Substitutions in an antibody Fv against an XRE family transcriptional regulator

The target was an XRE family transcriptional regulator from Pseudomonadota, possibly a single domain of the protein.

Target sequence: MKLHVFTGGEARALRKKRGLVQADFWEPFGATQSAGSRYESQMDIPEPIQILMNIAFGSEQQASAIVASLRTLGQPKTKRMPQTSQEDGPAAVSDLP

Starting heavy chain (HC) and light chain (LC) variable domains, each numbered sequentially: VH: EVQLQESGPSLVKPSQTLSLTCSVTGDSVTSNQWSWIRKFPGNKLEYMGYILINGDTRYHPSLKSRISITRDTSKNQYYLQLNSVTTEDTATYYCARRQLDYWGQGTSVTVSS VL: DIVLTQSPATLSVTPGDSVSLSCRASQSVSDDLHWYQQKSHESPRLLIKYASELMSGIPSRFSGSGSGTDFTLSINSVETEDFGMYFCQQTLSRPRTFGGGTKLEIK

Backbone model:
Amino acid sequence: MKLHVFTGGEARALRKKRGLVQADFWEPFGATQSAGSRYESQMDIPEPIQILMNIAFGSEQQASAIVASLRTLGQPKTKRMPQTSQEDGPAAVSDLP
Amino acid sequence: EVQLQESGPSLVKPSQTLSLTCSVTGDSVTSNQWSWIRKFPGNKLEYMGYILINGDTRYHPSLKSRISITRDTSKNQYYLQLNSVTTEDTATYYCARRQLDYWGQGTSVTVSS
Amino acid sequence: DIVLTQSPATLSVTPGDSVSLSCRASQSVSDDLHWYQQKSHESPRLLIKYASELMSGIPSRFSGSGSGTDFTLSINSVETEDFGMYFCQQTLSRPRTFGGGTKLEIK
Repeated sequence: MKLHVFTGGEARALRKKRGLVQADFWEPFGATQSAGSRYESQMDIPEPIQILMNIAFGSEQQASAIVASLRTLGQPKTKRMPQTSQEDGPAAVSDLP
Repeated sequence: EVQLQESGPSLVKPSQTLSLTCSVTGDSVTSNQWSWIRKFPGNKLEYMGYILINGDTRYHPSLKSRISITRDTSKNQYYLQLNSVTTEDTATYYCARRQLDYWGQGTSVTVSS
Repeated sequence: DIVLTQSPATLSVTPGDSVSLSCRASQSVSDDLHWYQQKSHESPRLLIKYASELMSGIPSRFSGSGSGTDFTLSINSVETEDFGMYFCQQTLSRPRTFGGGTKLEIK
């Protein structure tokens, strides 16, 4: 899955365009105001936040693809056929690392 | 063109609840951030709080125990409720959009016995 | 709370004078600092956003400068319609706060 890498400058521009204080912008991504201030100036934005920002600011298609990929990790297992258990090909979760 | 208009009582007794309405035309209350600001005698401005696009609210810490901001999408209005008012809550109250680019004309509220 | 201190409290001038109004923040607000004008019996009007971005419809005699903690609103050749109150506001940190204002009045 191909992510856009947001810079601190891009994030700051997105926040300012929406008229948000730092806490209102960064808290939904799981960052404190002080962490967000550092991301906007010099510090790289951590990859978990990058994923969330791609969901938030990407196209509907891109957001849906990211969410679907992550939800594959949440699938418990393939259903087994009771009597003809020829298995055991798992449901290979082919898109996971 | 976005327009905002405050409405509500001009006189409220101490210990009562102040309730104000902001009517919005030209924009949707669910498409932007909406604020309440007040101006005290002596020209001091206070940013009281706001409602975000997702409906979450943020309040000035000094008001947090007494303030409520809500909205009604069917009427395209948002509201201020300030409980347990005192004479120190006497002010002109404004509603305003996001970076305060659009303001209502203001409504004067006096808290007096 | 970030405190914004505006100075002077009152500035008495003759139309045609050029003036500078100061806003100082108690800690850095980056460039998340805005200027408003409020004339008698009117609502506040946003003049400048983000320290230096002049709003559409505002005369070019208005300009803003500064970053961090020290900010200036400049009016080149004050006109009679410019008299009134001027407020700065920061929007970097919660709660959003206003300065105490500068009154621009006719000498």

All structures and effects on binding described here were computed, not measured.

Variant 1. HC N32D and LC R96Q were introduced into the starting design, the first reference, and were predicted to boost binding. In CDR-L3, LC R96 had hydrogen-bonded to the backbone of target G19 and rested against target V21. Glutamine gave up the bond but kept the V21 contact, while HC R98 settled against target R18. Position 32 in CDR-H1 had no lasting contact in either form. Both substitutions made the antibody less positive, which may have suited a target surface rich in arginine and lysine. The pair was carried forward as the new reference.

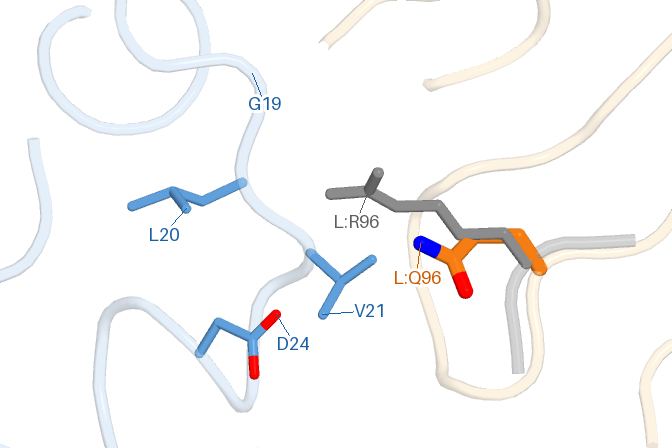
LC R96Q near target G19, L20, V21 and D24, with the old side chain in gray, the new one in orange and target residues in blue. Here and below, any dashes link polar atoms that lie close in one sampled model; the text counts only contacts that most of the models share.

Variant 2. With HC S31K and HC L52F, predicted binding was essentially unchanged. HC L52 in CDR-H2 had only grazed target L20 and D24, and the larger phenylalanine lay against D24. Position 31 made no stable contact as either serine or lysine. Meanwhile, HC R98 traded its packing on target R18 and G19 for a hydrogen bond to the G19 backbone, and HC Q99 lost its bond to the backbone of target K16. Gains and losses may have cancelled, and the reference was retained.

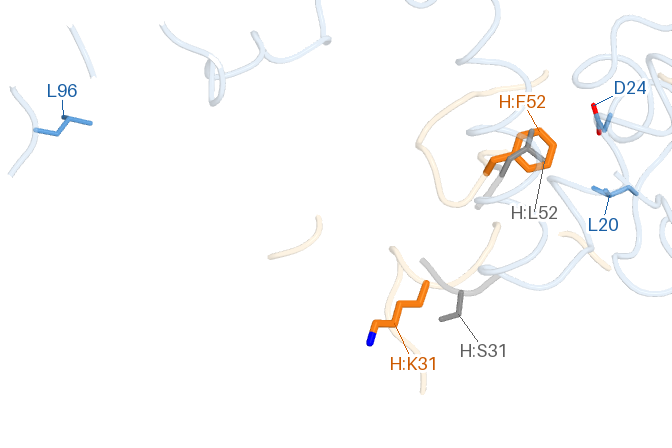
HC L52F and HC S31K, shown with target L20 and D24.

Variant 3. The combination of HC T30K, HC Q33F, LC L33V and LC T91V came out ahead in the prediction. HC Q33 in CDR-H1 had merely brushed target R18, G19 and L20, whereas phenylalanine packed against L20, offering a nonpolar face to a nonpolar loop residue. LC position 91 remained at the fringe of target L20 and V21, now also skimming R15. Neither HC position 30 nor LC position 33 engaged the target. The phenylalanine was the most visible explanation, although it was not tested alone. All four substitutions entered the reference.

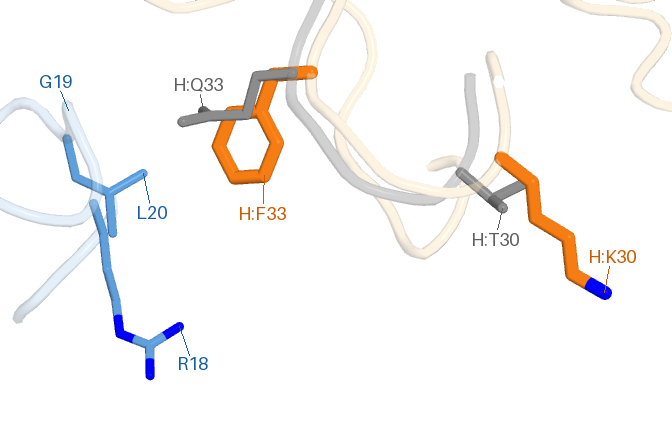
HC Q33F and HC T30K, shown with target R18, G19 and L20.

Variant 4. HC R58T together with LC Y50F was predicted to diminish binding. HC R58 in CDR-H2 had formed a salt bridge with target D24, which the short, neutral threonine scarcely reached. In CDR-L2, phenylalanine still lay against target K16 but lacked the hydroxyl for the tyrosine's hydrogen bond to the K16 backbone. LC R94 also moved its packing from target V21 to A23. Either lost polar interaction could have contributed, and the pair was discarded.

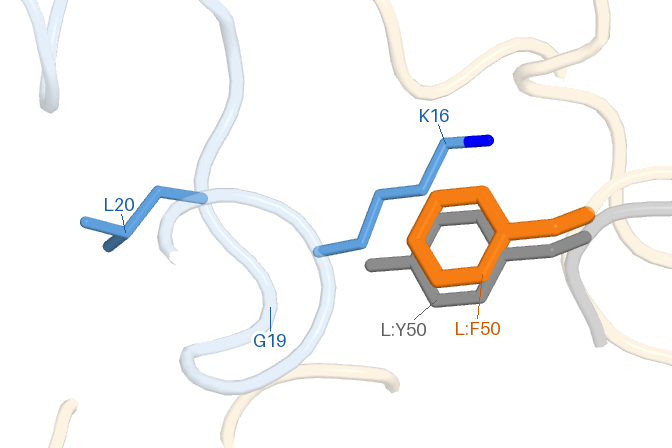
LC Y50F beside target K16, G19 and L20.

Variant 5. LC S30Y and LC Y50L came out far behind in the prediction. In CDR-L1, the serine's hydrogen bond to target R12 gave way to tyrosine packing on R12 and a hydrogen bond to target S37. Leucine at position 50 kept contact with target K16 but could not bond to its backbone. That bond had also disappeared in variant 4, suggesting that nonpolar contact alone was insufficient there, though the bulkier residue at position 30 may have shared the blame. The reference stayed in place.

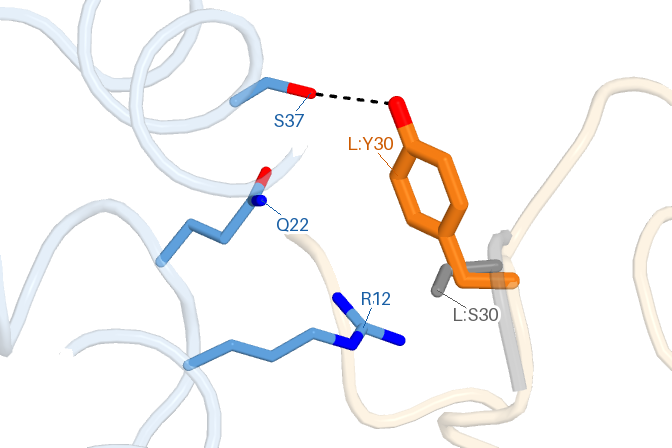
LC S30Y near target R12, Q22 and S37.

Variant 6. HC K30T, HC L52N, HC N54D and LC L54S were jointly predicted to diminish binding. None of these positions held a stable target contact before or after. Elsewhere, however, HC R58 lost its salt bridge to target D24 and LC R94 left target V21. The new aspartate in CDR-H2 might have competed for the arginine or disfavored the acidic target patch, but the contacts did not establish a cause. None of the four was kept.

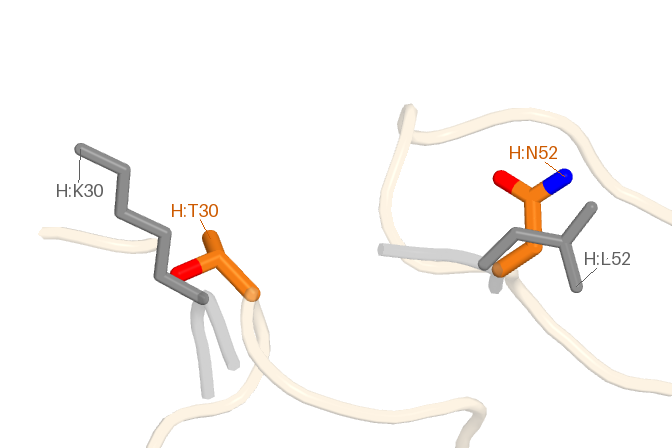
HC L52N and HC K30T, with no target residue close enough to be drawn.

Variant 7. For LC L92F with LC S93R, the prediction was a sharp drop in binding. In CDR-L3, phenylalanine preserved both the leucine's backbone-to-backbone hydrogen bond with target Q22 and its packing on that residue. LC S93 had lightly touched target V21 and Q33, and arginine now hydrogen-bonded to Q33 and lay against it. The only notable loss was LC R94 packing on target V21, so the contacts did not account for the size of the drop. The reference was unchanged.

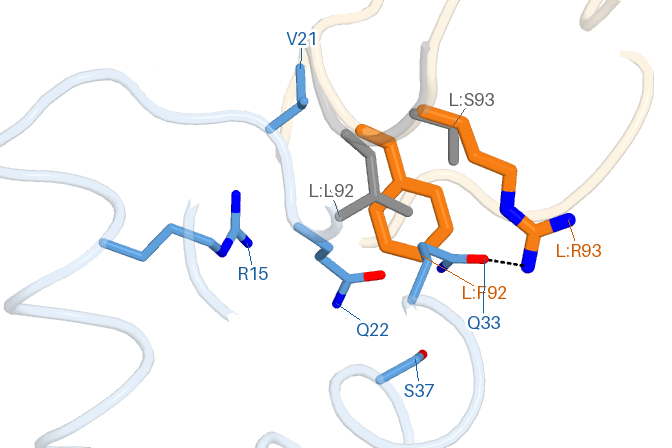
LC L92F and LC S93R among target R15, V21, Q22, Q33 and S37.

Variant 8. LC D31Y, LC D32W, LC R94K and LC Q96W together fell far behind the reference in the prediction. The variant could not be placed reliably on the target, leaving its contacts unknown. In the reference, LC D31 had formed salt bridges with target R12 and K16, LC D32 with R15, and LC R94 with D24 and E27. Both LC R94 and LC Q96 had rested on target V21. Replacing the acidic pair with bulky aromatics probably spoiled the charge match to the target's basic helix, and tryptophan may have crowded V21. The set was rejected.

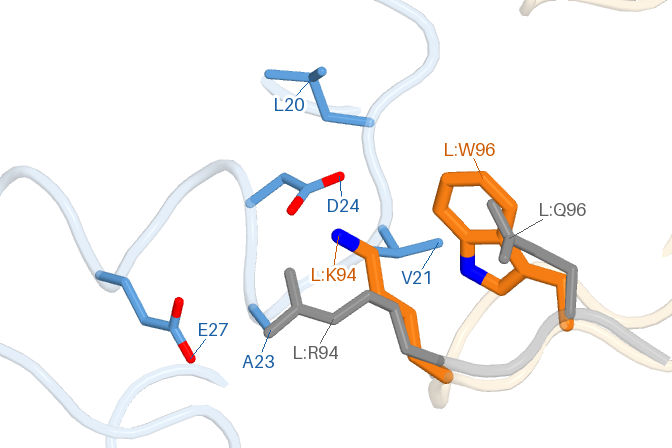
LC R94K and LC Q96W, overlaid on the reference pose, with target L20, V21, A23, D24 and E27.

Variant 9. HC F33P, LC Y50F, LC V91A and LC L92G were predicted to diminish binding greatly. Again, no dependable binding orientation emerged. The substitutions removed the ring that had covered target L20, the hydroxyl that had bonded to the target K16 backbone and the leucine that had lain against target Q22, and they shortened the marginally engaged LC V91. So much lost surface could plausibly have unseated the antibody, and proline and glycine may also have altered the loops. The reference was retained.

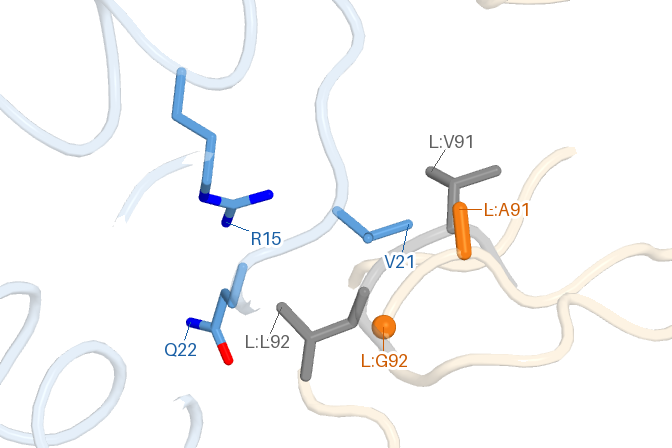
LC L92G and LC V91A, shown with target R15, V21 and Q22.

Variant 10. HC R98G paired with LC S30D was predicted to boost binding. HC R98 in CDR-H3 had packed on target R18 and hydrogen-bonded to its backbone, while glycine made no lasting contact. LC position 30 lost its hydrogen bond to target R12, and the aspartate sat near the like charge of target E40. The one contact gained was HC F33 against target G19, so the contacts explained the result poorly. As in variant 1, a less positive antibody may have better suited the basic helix, and glycine may have given HC F33 room. This variant became the reference.

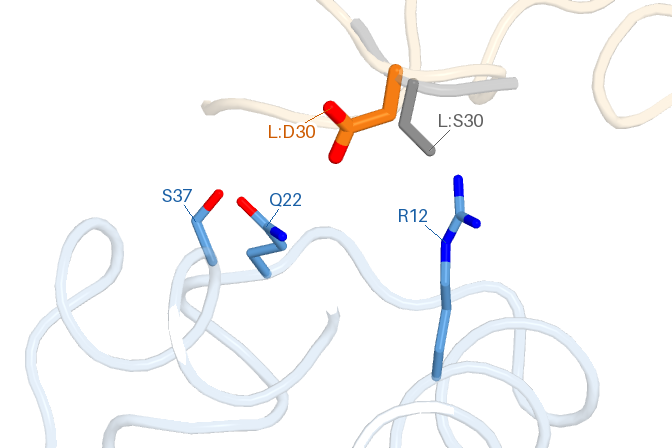
LC S30D near target R12, Q22 and S37.

Variant 11. A variant carrying HC F33Y, HC R58N, LC D30Y and LC V91M came out behind in the prediction. HC Y33 kept the packing on target G19 and L20 and added a hydrogen bond to the G19 backbone. LC Y30 moved from charge proximity with target E40 to a bond with S37, LC M91 still only skimmed the target, and HC L52 gained contact with target D24. However, the HC R58 salt bridge to D24 became a neutral hydrogen bond, and LC S93 lost a bond to target Q33. Together with variants 4 and 6, this suggested that D24 favored a charged partner. Nothing was carried forward.

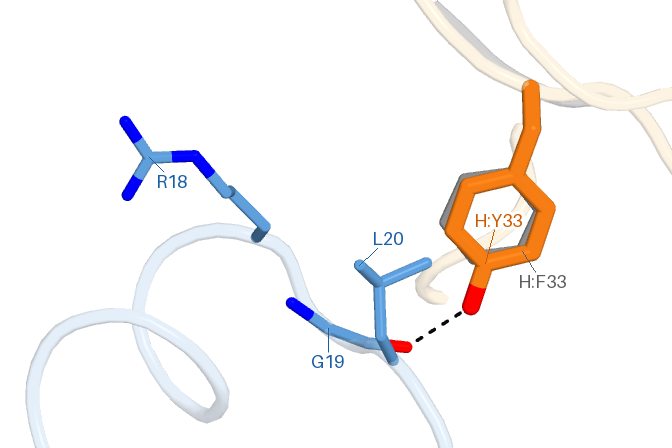
HC F33Y beside target R18, G19 and L20.

Variant 12. With HC F33P, HC Y50R, HC Q99F and LC Y50G, predicted binding fell steeply. Proline lost the packing on target G19 and L20, and glycine lost both the packing and the backbone bond at target K16. HC Y50 in CDR-H2 had hydrogen-bonded to target D24 and lain against it. Despite its complementary charge, arginine only brushed G19 and L20. HC F99 spread over target K17, R18 and G19 but forfeited the glutamine's bond to the K17 backbone. Its added surface apparently could not offset the missing rings, and the reference stood.

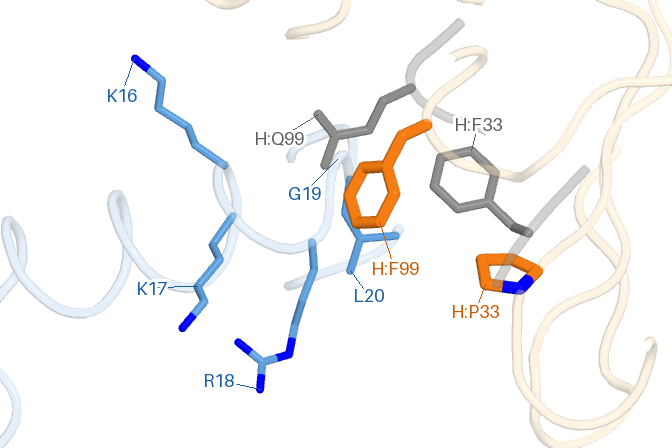
HC Q99F and HC F33P along target K16, K17, R18, G19 and L20.

Variant 13. LC D32E and LC R94P were predicted to diminish binding. LC D32 had bridged target R12 and R15, whereas the longer glutamate kept only R15 and approached the like charge of target E40. LC D31 also lost its salt bridge to R12. Proline rested on target V21 but gave up the arginine's salt bridges with target D24 and E27, although HC R58 picked up E27. The results suggested that reach mattered as well as charge in CDR-L1, but the loss of LC R94 could equally have driven the decline. Both substitutions were dropped.

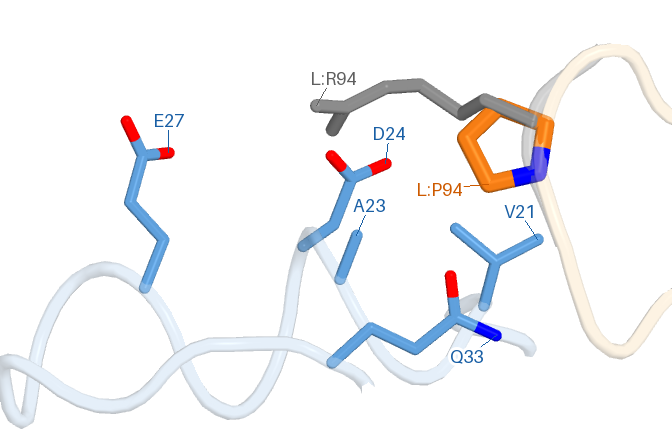
LC R94P near target V21, A23, D24, E27 and Q33.

Variant 14. HC Y50N, HC Q99Y, LC Y50W and LC R94I came out far behind in the prediction. The antibody shifted on the target. HC N50 lost the tyrosine's hold on target D24, and LC I94 exchanged the salt bridges to D24 and E27 for contact with target V21. LC W50 packed on target K16 without the backbone bond, which HC Y99 took over while leaving K17. HC F33 slid from target L20 to R18, LC D31 released K16, and LC S93 released target Q33. New contacts from HC R58 to D24 and from LC D30 to target Q22 seemingly did not compensate for the weakened grip on the acidic patch. The reference was kept.

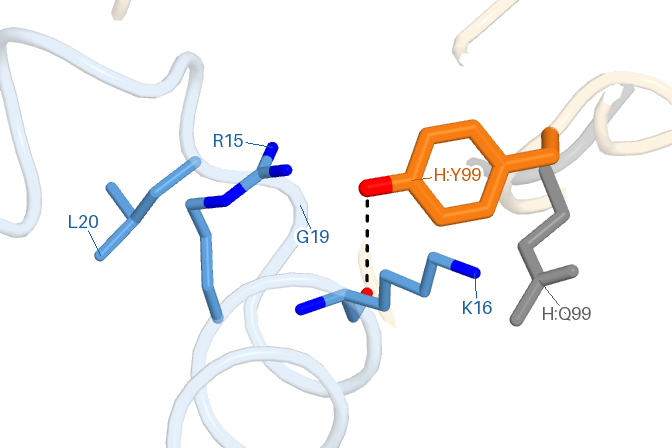
HC Q99Y with target R15, K16, G19 and L20, the reference antibody being overlaid on the variant's pose.

Variant 15. The prediction placed the combination of HC Q99G, LC D30G, LC Y50F and LC S93G behind the reference. Glycine at HC position 99 lost the bond to the target K17 backbone and the packing on G19. LC F50 again touched target K16 without bonding, and LC G93 lost the hydrogen bond to target Q33. Removing LC D30 ended its proximity to target E40, but any relief was probably outweighed by the missing hydrogen bonds. The variant was set aside.

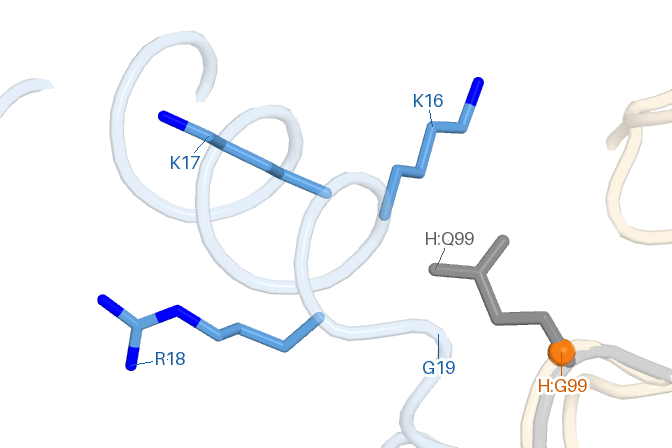
HC Q99G beside target K16, K17, R18 and G19.

Variant 16. HC F33Y with HC Y50T was predicted to diminish binding severely. Threonine made no stable contact where tyrosine had bonded to and packed against target D24. HC Y33 moved from target G19 and L20 to R18, and HC Q99 left G19. HC R58 gained packing on D24, and LC D32 gained a salt bridge to target K16. Since HC Y33 had stayed on G19 and L20 in variant 11, and every variant lacking HC Y50 had fallen far behind, the loss of HC Y50 was the likelier cause. The reference did not change.

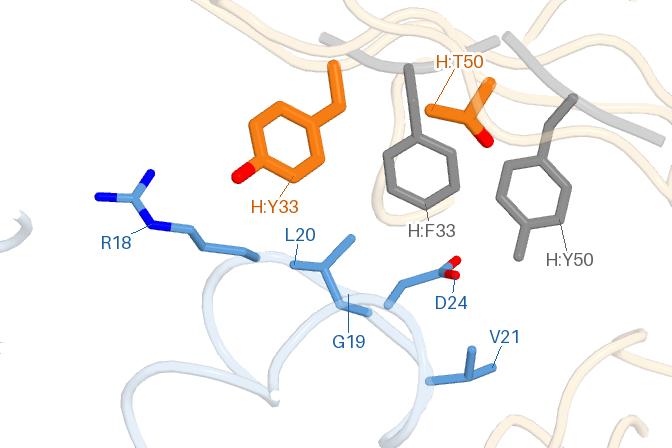
HC F33Y and HC Y50T, shown with target R18, G19, L20, V21 and D24.

Variant 10 was the best design overall, coming out far ahead of the starting antibody in the prediction, with a confidently modelled interface. It carried HC T30K, N32D, Q33F and R98G, along with LC S30D, L33V, T91V and R96Q.

Final sequences: VH: EVQLQESGPSLVKPSQTLSLTCSVTGDSVKSDFWSWIRKFPGNKLEYMGYILINGDTRYHPSLKSRISITRDTSKNQYYLQLNSVTTEDTATYYCARGQLDYWGQGTSVTVSS VL: DIVLTQSPATLSVTPGDSVSLSCRASQSVDDDVHWYQQKSHESPRLLIKYASELMSGIPSRFSGSGSGTDFTLSINSVETEDFGMYFCQQVLSRPQTFGGGTKLEIK

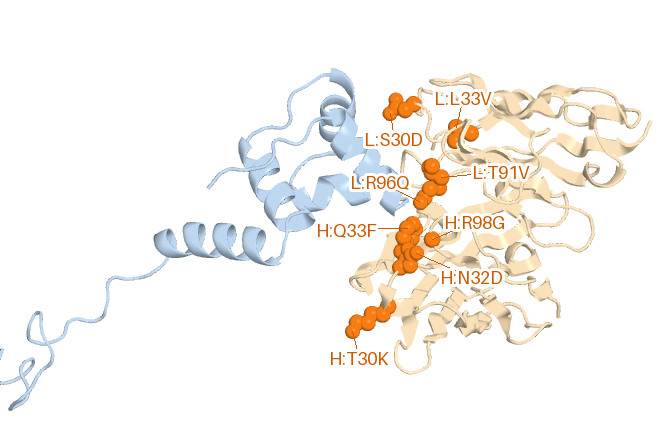
The final complex, with the target in pale blue, the antibody in pale orange and side chains that differ from the start as orange spheres.

The predictions favored an antibody that met each of the target's charged patches with the opposite charge. Aspartates at LC positions 31 and 32 paired with target R12, R15 and K16. On the acidic side, HC R58 and LC R94 paired with target D24 and E27, with HC Y50 both bonding to and covering D24. Between these patches, the target's G19–V21 loop suited a phenylalanine at HC position 33 and a glutamine at LC position 96. LC Y50 and HC Q99 supplied hydrogen bonds to the backbone of target K16 and K17, while LC L92 and S93 held target Q22 and Q33.

The predictions disfavored variants that replaced either Y50, neutralized the salt-bridging residues, enlarged LC positions 92 and 93 together, or stripped contacting side chains down to glycine or proline in bulk. Added contacts alone were no guarantee of better predicted binding, and variants that removed HC R98 or LC R96, neither of which formed a salt bridge, came out ahead. Because every variant combined substitutions, these preferences remained inferences, best supported where the same loss recurred in different combinations.